Antibody Fv designs against HesB

The target was the Fe-S cluster assembly protein HesB from Intrasporangium sp.

Target sequence: MLTLTEKAQAAVQGLTKDVEQPSAGLRIASEQDQLAVSVVTQPQPSDVVVDAGDARVYIAQDTAAVLDDQILDAAQTPEGVGFTLRTTV

Starting Fv, numbered sequentially along each chain: VH: QVQLVQSGSELKKPGASVRISCKASGYTLTDHSMNWVRQAPGQGLEWMGWINTAILLITYAQAFTGRFVFSLDTSVNTAYLQINSLEAGDTAVYYCARGFSPRTPNIDYWGQGTLVTVSS VL: QSALTQPPSASGSPGQSVTISCTGTSSDPRAFKSFSWYQQHPGSAPKLIIYENSKRPSGVPDRFSGSKSGNTASLTVSGLQAEDEADYYCSSDLNPITLVFGGGTKLTVL

The predicted pose of the binder on its target:
Amino acid sequence: MLTLTEKAQAAVQGLTKDVEQPSAGLRIASEQDQLAVSVVTQPQPSDVVVDAGDARVYIAQDTAAVLDDQILDAAQTPEGVGFTLRTTV
Amino acid sequence: QVQLVQSGSELKKPGASVRISCKASGYTLTDHSMNWVRQAPGQGLEWMGWINTAILLITYAQAFTGRFVFSLDTSVNTAYLQINSLEAGDTAVYYCARGFSPRTPNIDYWGQGTLVTVSS
Amino acid sequence: QSALTQPPSASGSPGQSVTISCTGTSSDPRAFKSFSWYQQHPGSAPKLIIYENSKRPSGVPDRFSGSKSGNTASLTVSGLQAEDEADYYCSSDLNPITLVFGGGTKLTVL
């Protein structure tokens, strides 16, 4: 299961803050064997819901194994919010 | 003409840090991903991880999940690899290598490599 | 061990053909969709010679050819020349965020 640092949780909340839907979140999926990240108003029916505290993160079912045992971190950069994936411990 | 020009060789002691630069020319850095690849003396290529520049996502390979830090500076079209707490086993040539697009790690062009020697 | 297995060496005589294999060991059905091959001469950076299993970038001679069958990629070098003596690495994807290299094959032209 993907885990989020507190910085990643805050970054996801910031990216989704202007979407009115209470189920709005960050969705991670594969498109043509490439990772895609988008802001969505709700999860798809089969999405994996990640424990992200007050943030909402969804992973497409076919993508969940890719992110298993990964830690998502975040930081601000001059180009915008940057994310980092690292293997757990 | 696409070119990746890396900083010069480094001689360091254990416990020090090093930062390798990789300056891109002939394209805009964020239009392609960037990989880092290690090659220890007499050994094969070892993928260290990459930057997906479409979504600003850095992924580290499992063996490189600690002391290694990738970054970009788009104002000077340059990628960086920082290695902290250097160990003798970090002695290697380090390559930057761009991907075919911002969303794939699959490599099309390589920098010339930077030798880092860690010796007491 | 790497998730891509290559023979450590291969050899052939000038004018002959040699084929180098690269076999993926992961059972993930999404792994190993796109193979690339790199040539590395001593003291030099690797150079792309095959991408997307069988495509050649501009400037690579057509005596280099690539193919894929299941999780196995093959690089064939026909009409061997002395300058083909180098190390050859395959690479492929394990998943959308992970690339892997084979251990490399030293090609000797006798």

All structures and binding effects here were computed rather than measured, and they may be mistaken.

1. VH L56->Y and VH L57->K. This mutant was predicted to bind far less tightly than its parent, the starting Fv. Both positions lie in CDR-H2. In the parent, VH L56 lay against target E79 and made a backbone hydrogen bond with target F83, while VH L57 packed against target F83, T84 and L85. The mutant could not be placed reliably on the target. A charged lysine probably suited that largely nonpolar patch poorly, though the tyrosine may have contributed.

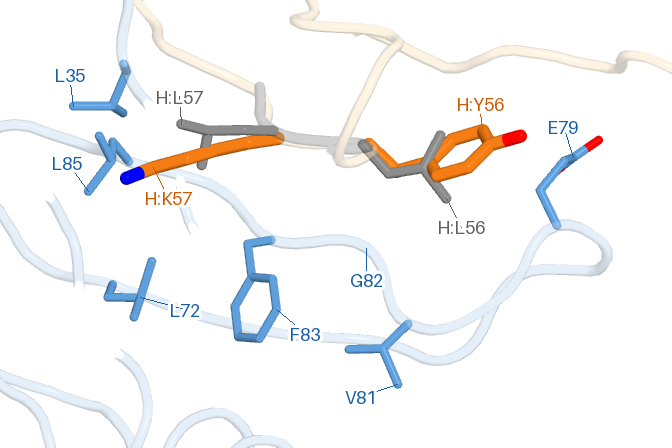
VH L56->Y and VH L57->K laid onto the parent's pose near target E79, F83 and L85, with old side chains gray, new ones orange and target residues blue. Only one of the repeated predictions is pictured each time, with dashes for its possible hydrogen bonds; the description keeps to bonds found in a majority of the models.

2. VH L57->F and VH S101->K. Taken together, these were expected to weaken binding greatly. VH S101, in CDR-H3, had only grazed target Q34, and the mutant had no dependable pose. Phenylalanine kept position 57 hydrophobic, but its rigid ring may not have fitted where leucine met target F83, T84 and L85. The added lysine could equally have been responsible.

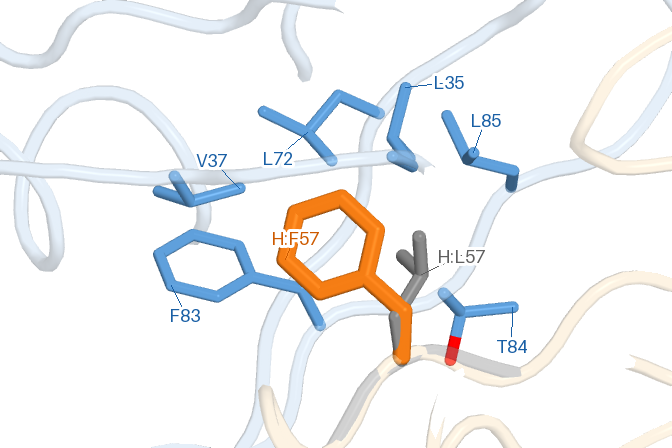
VH L57->F near target L35, F83, T84 and L85.

3. VL P96->V. The predicted grip on the target was tighter than before. In CDR-L3, the proline had touched target D33, Q34 and V66. Valine kept target D33 and exchanged the others for target L35, while neighbouring VL I97 gained contacts with target Q70 and L85. Removing the proline ring may have let the loop settle against these leucines. This mutant became the parent.

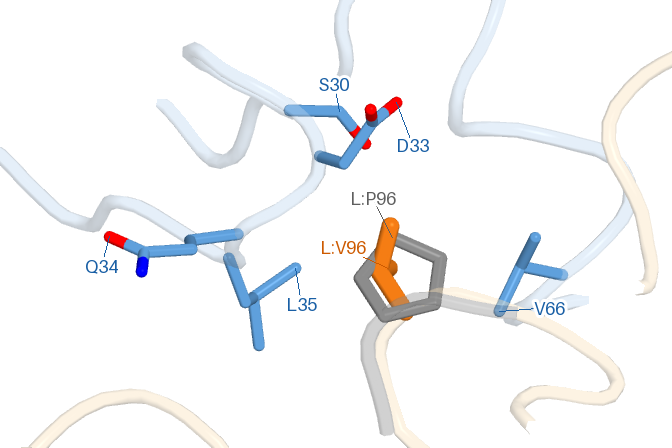
VL P96->V near target D33, Q34, L35 and V66.

4. VH T104->I. Predicted recognition of the target was about equal to the parent's. The CDR-H3 threonine had made no lasting contact, whereas isoleucine reached target Q34. Touching a polar side chain with a nonpolar one apparently added little, and the parent was kept.

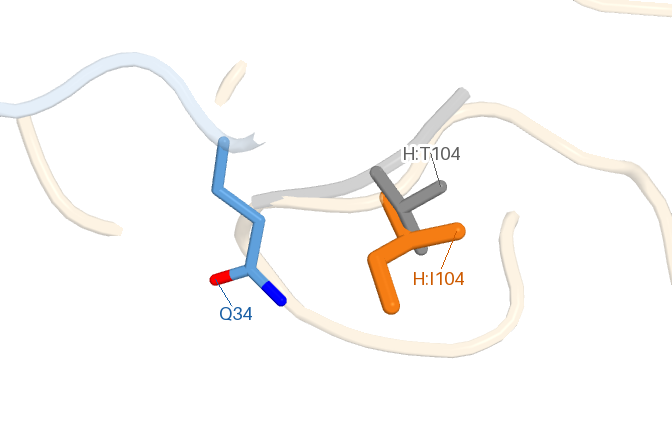
VH T104->I beside target Q34.

5. VH T59->N. Compared with the parent, this mutant showed a large loss of predicted affinity. The CDR-H2 threonine had only brushed target L85, yet asparagine left the complex without a reliable pose. So light a contact did not explain the result. VH T59 sat between VH W58's predecessor I58 and VH Y60, both of which paired with the target backbone in the starting Fv, and a beta-branched residue may have helped keep that stretch extended.

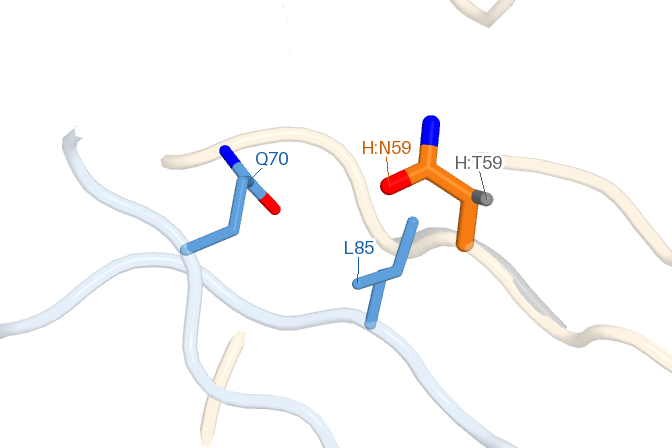
VH T59->N near target Q70 and L85.

6. VH I58->W. This mutant was expected to bind more tightly than the parent. Like isoleucine, the tryptophan packed against target T84 and made backbone hydrogen bonds with target F83 and L85. The gains came further along, in the framework, where VH Y60 packed against target R86 and VH T65 hydrogen-bonded to it through its backbone. The larger side chain may have seated the whole segment better along the target strand. This mutant became the parent.

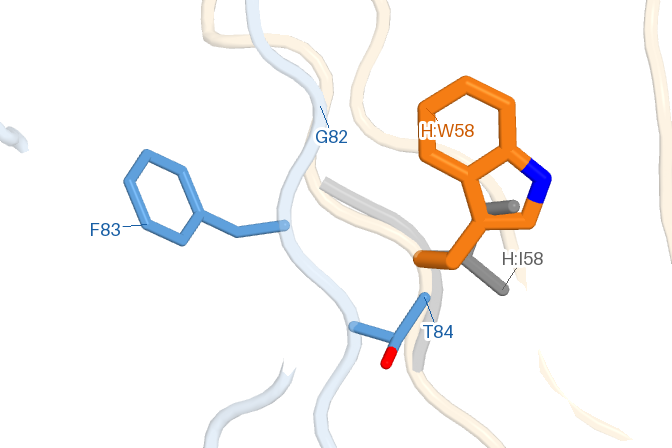
VH I58->W near target G82, F83 and T84.

7. VH W58->I and VL K33->S. Together, these were predicted to bind less tightly than the parent. The restored isoleucine kept the local contacts, but those that VH Y60 and T65 had gained with target R86 disappeared. In CDR-L1, VL K33 had rested against target D33, which serine hardly reached. Undoing the tryptophan probably accounted for some of the loss, although the serine's share was unknown.

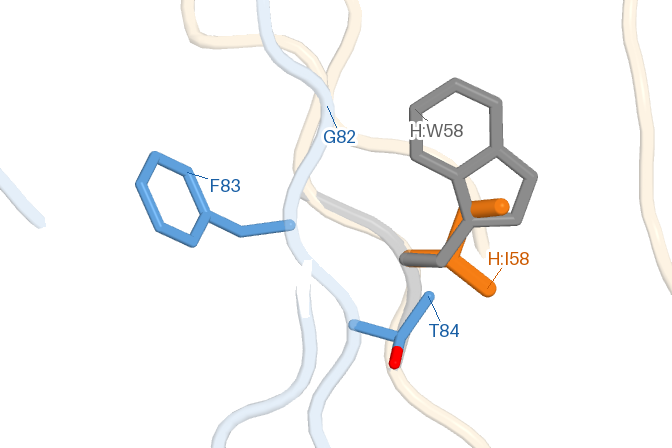
VH W58->I near target G82, F83 and T84.

8. VH L57->Q. The modelled grip was far looser than the parent's. Leucine's packing against target F83, T84 and L85 gave way to a complex with no trustworthy pose. This single replacement showed that position 57 was sensitive by itself. Glutamine is close to leucine in size, so its polar amide was the likely difficulty.

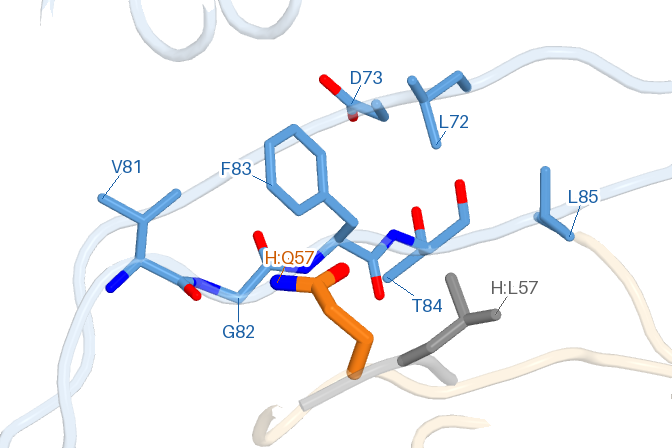
VH L57->Q laid onto the parent's pose near target L72, F83, T84 and L85.

9. VL V96->H. Predicted recognition was much poorer than in the parent. Histidine retained valine's contacts with target D33 and L35, touched target Q34, and hydrogen-bonded to the backbone of target E31, Q32 and Q34. However, VH L57 lost target L85, and VH Y60 and T65 lost their recently gained contacts with target R86. The bulkier, polar ring seemed to win local bonds at the expense of the VH side of the interface.

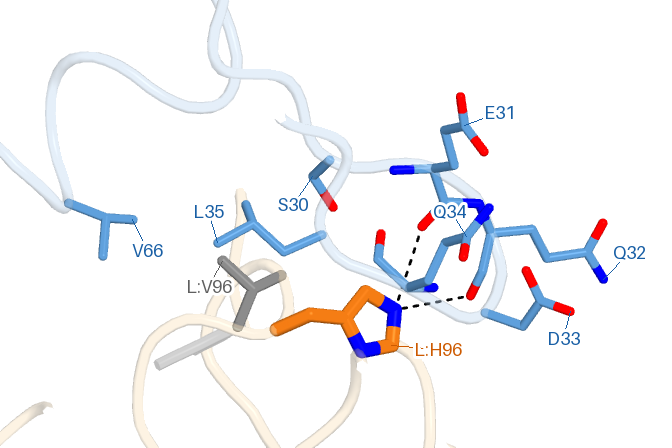
VL V96->H near target E31, Q32, D33, Q34 and L35.

10. VH T104->I and VL D93->P. Relative to the parent, this mutant showed a gain in predicted affinity. Isoleucine again reached target Q34, which VL V96 now touched as well. Position 93, in CDR-L3, made no lasting target contact as either residue. Since VH T104->I had been neutral in an earlier parent, proline may have helped by stiffening the loop or removing a negative charge near an acidic target surface. It was never tried alone, so the gain belonged to the pair. This mutant became the parent.

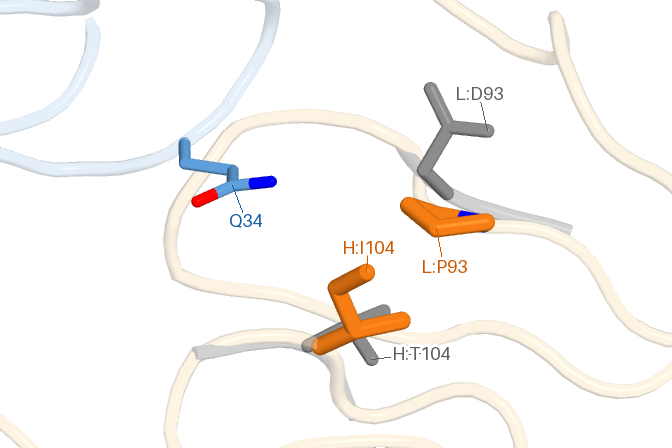
VH T104->I and VL D93->P, with target Q34.

11. VL I97->M. This mutant was expected to bind much less tightly than the parent. The CDR-L3 isoleucine had packed against target V66, Q70 and L85. Methionine kept target V66 and L85, lost Q70, and reached L35 and L67. These contacts did not explain so large a drop, though a flexible chain may have held this hydrophobic site less firmly than a beta-branched one.

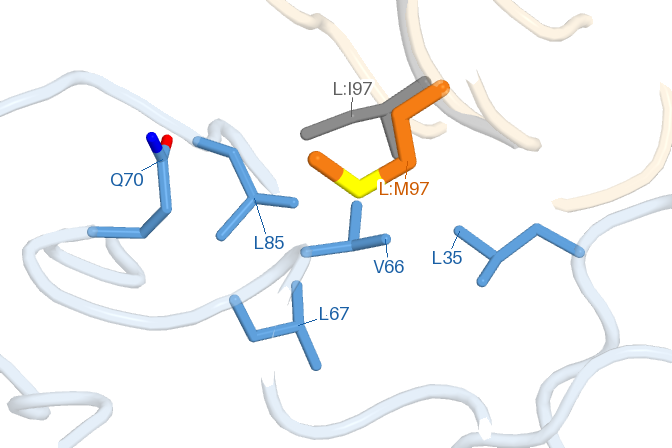
VL I97->M among target L35, V66, L67, Q70 and L85.

12. VL N53->T. On its own, this replacement was predicted to leave binding about as tight as the parent's. Neither residue made steady contact with the target from this CDR-L2 position. A salt bridge between VL R30 and target D62 was lost at no evident cost, suggesting that it was dispensable. The parent was kept.

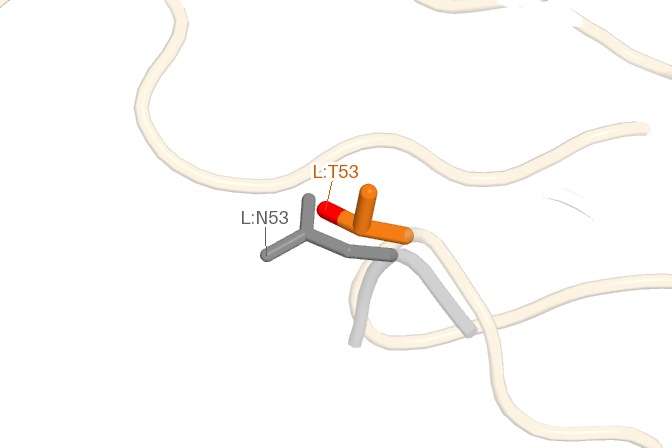
VL N53->T, with no target residue close enough to be drawn.

13. VH I55->M and VH L57->Y. The computed grip was far looser than before. Position 55, in CDR-H2, moved from target L35 to A36. Tyrosine kept target F83 but left T84 and L85, instead packing against target L35 and hydrogen-bonding to its backbone. VH L56 and W58 picked up target G82, among other rearrangements, while VL I97 lost target L85. The ring may have been too large for leucine's place, though the methionine's effect could not be separated.

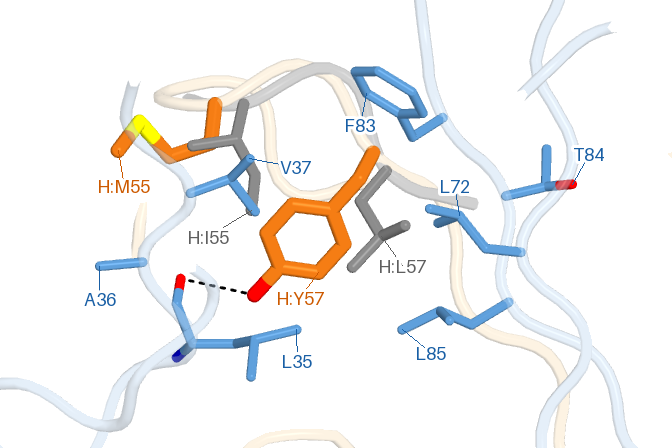
VH I55->M and VH L57->Y near target L35, A36, F83 and L85.

14. VL K33->P. Predicted recognition roughly matched the parent's. Lysine had packed against target D33 and formed a salt bridge with it, and proline kept only the packing. The charge pair was apparently worth little, as is common where water competes for it. The parent was kept.

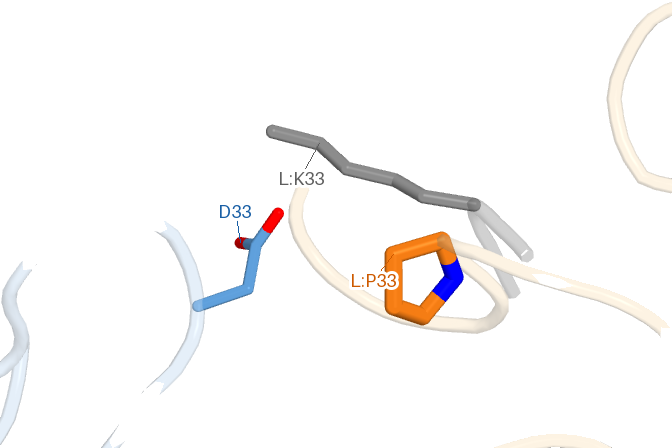
VL K33->P beside target D33.

15. VL N95->F and VL I97->L. Against the parent, this mutant showed a large loss of computed affinity. Both original CDR-L3 residues had touched target V66, and VL I97 had also reached target Q70 and L85. Neither new residue held a steady contact, the pose shifted, and VL R30 lost its salt bridge with target D62. The phenylalanine's bulk, the leucine's different branching, or both may have spoiled the fit against the target helix.

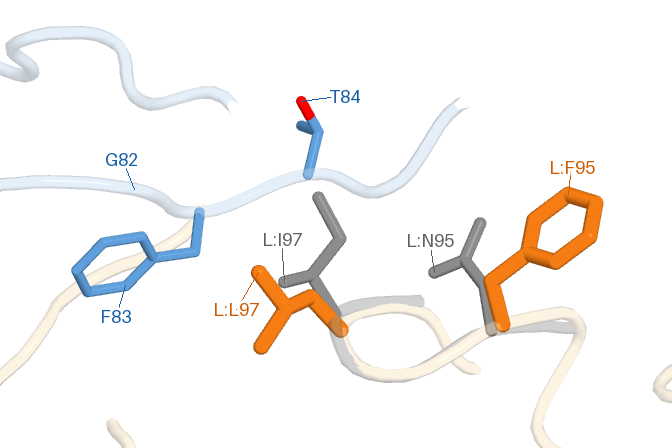
VL N95->F and VL I97->L, with the parent laid onto the new pose and target G82, F83 and T84 drawn.

16. VH L57->D. This mutant was expected to bind far more weakly than the parent. No reliable pose emerged once leucine's packing against target F83, T84 and L85 was removed. Burying a carboxylate beside nonpolar side chains is costly, which probably explained the result.

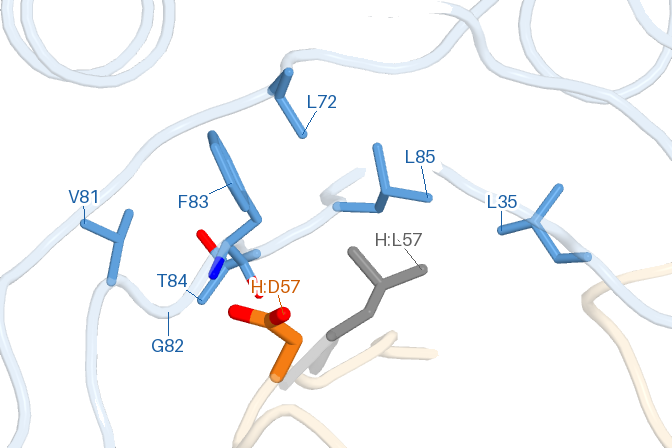
VH L57->D laid onto the parent's pose near target L35, F83, T84 and L85.

17. VH L57->S. By itself, serine was predicted to weaken binding greatly. The Fv adopted a different pose, in which the serine hydrogen-bonded to the backbone of target V81 and no longer made leucine's contacts. A small polar residue presumably left the hydrophobic patch unfilled.

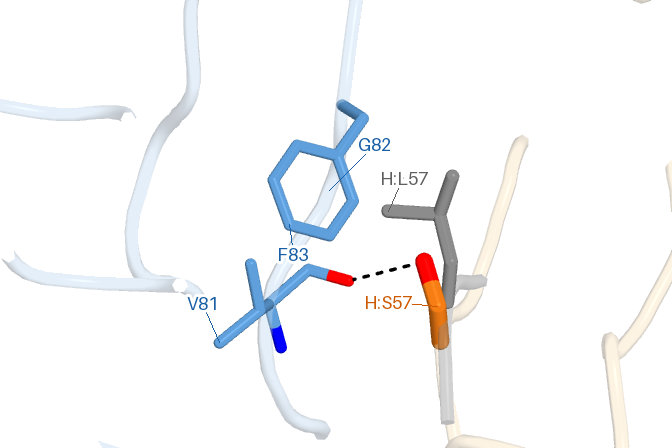
VH L57->S, with the parent laid onto the new pose and target V81, G82 and F83 drawn.

18. VH L56->I and VH T59->I. The predicted grip was looser than the parent's. Position 56 kept its backbone hydrogen bond with target F83 but stopped packing against target E79 and G80. VH I59 packed against target L85, while VL I97 moved from that residue to target L67. The new contact may simply have displaced an existing one, but neither replacement was tested alone. The parent was kept.

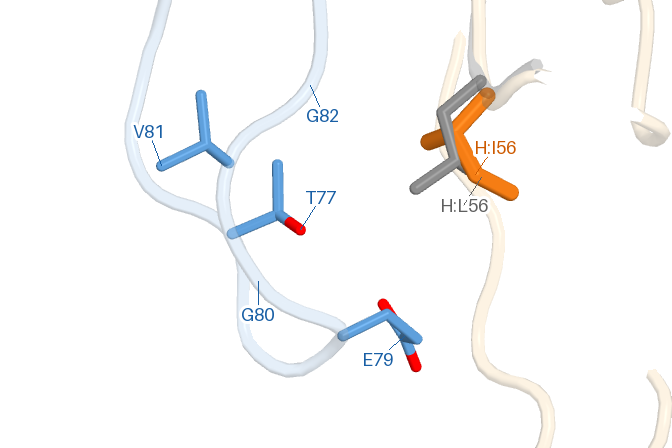
VH L56->I near target E79, G80, V81 and G82.

The best design overall was mutant 10, which carried VH I58->W, VH T104->I, VL D93->P and VL P96->V. It was predicted to bind far better than the starting Fv, with a confidently modelled interface.

Final sequence: VH: QVQLVQSGSELKKPGASVRISCKASGYTLTDHSMNWVRQAPGQGLEWMGWINTAILLWTYAQAFTGRFVFSLDTSVNTAYLQINSLEAGDTAVYYCARGFSPRIPNIDYWGQGTLVTVSS VL: QSALTQPPSASGSPGQSVTISCTGTSSDPRAFKSFSWYQQHPGSAPKLIIYENSKRPSGVPDRFSGSKSGNTASLTVSGLQAEDEADYYCSSPLNVITLVFGGGTKLTVL

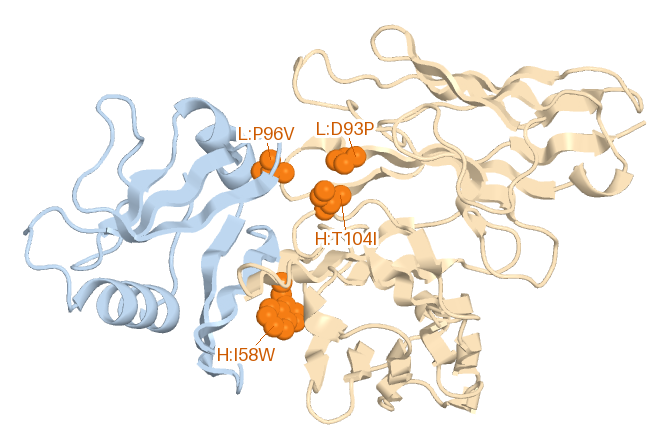
The whole final complex, with the target pale blue, the binder pale orange and the side chains that differ from the start shown as orange spheres.

The predictions favored a binder that paired its backbone with the target strand at F83 and L85, using VH positions 56, 58 and 60. Along that stretch they favored tryptophan at VH 58 and leucine at VH 57, a medium-sized aliphatic side chain against target F83, T84 and L85. Every mutant with a charged, polar or aromatic residue at VH 57 fared far worse, although some carried a second replacement. Leucine at VH 56 and threonine at VH 59 were also best retained, and asparagine at VH 59 avoided.

On the VL side, the predictions favored compact, beta-branched hydrophobic residues: valine at VL 96 against target D33, Q34 and L35, and isoleucine at VL 97 against target V66, Q70 and L85. Histidine at VL 96 and methionine at VL 97 were strongly disfavored, as was the pairing of VL F95 with VL L97. Isoleucine at VH 104, beside target Q34, was favored in combination with proline at VL 93. The salt bridges to target D33 and D62 appeared to matter little, and new hydrogen bonds did not compensate for disturbed packing around target L85 and R86.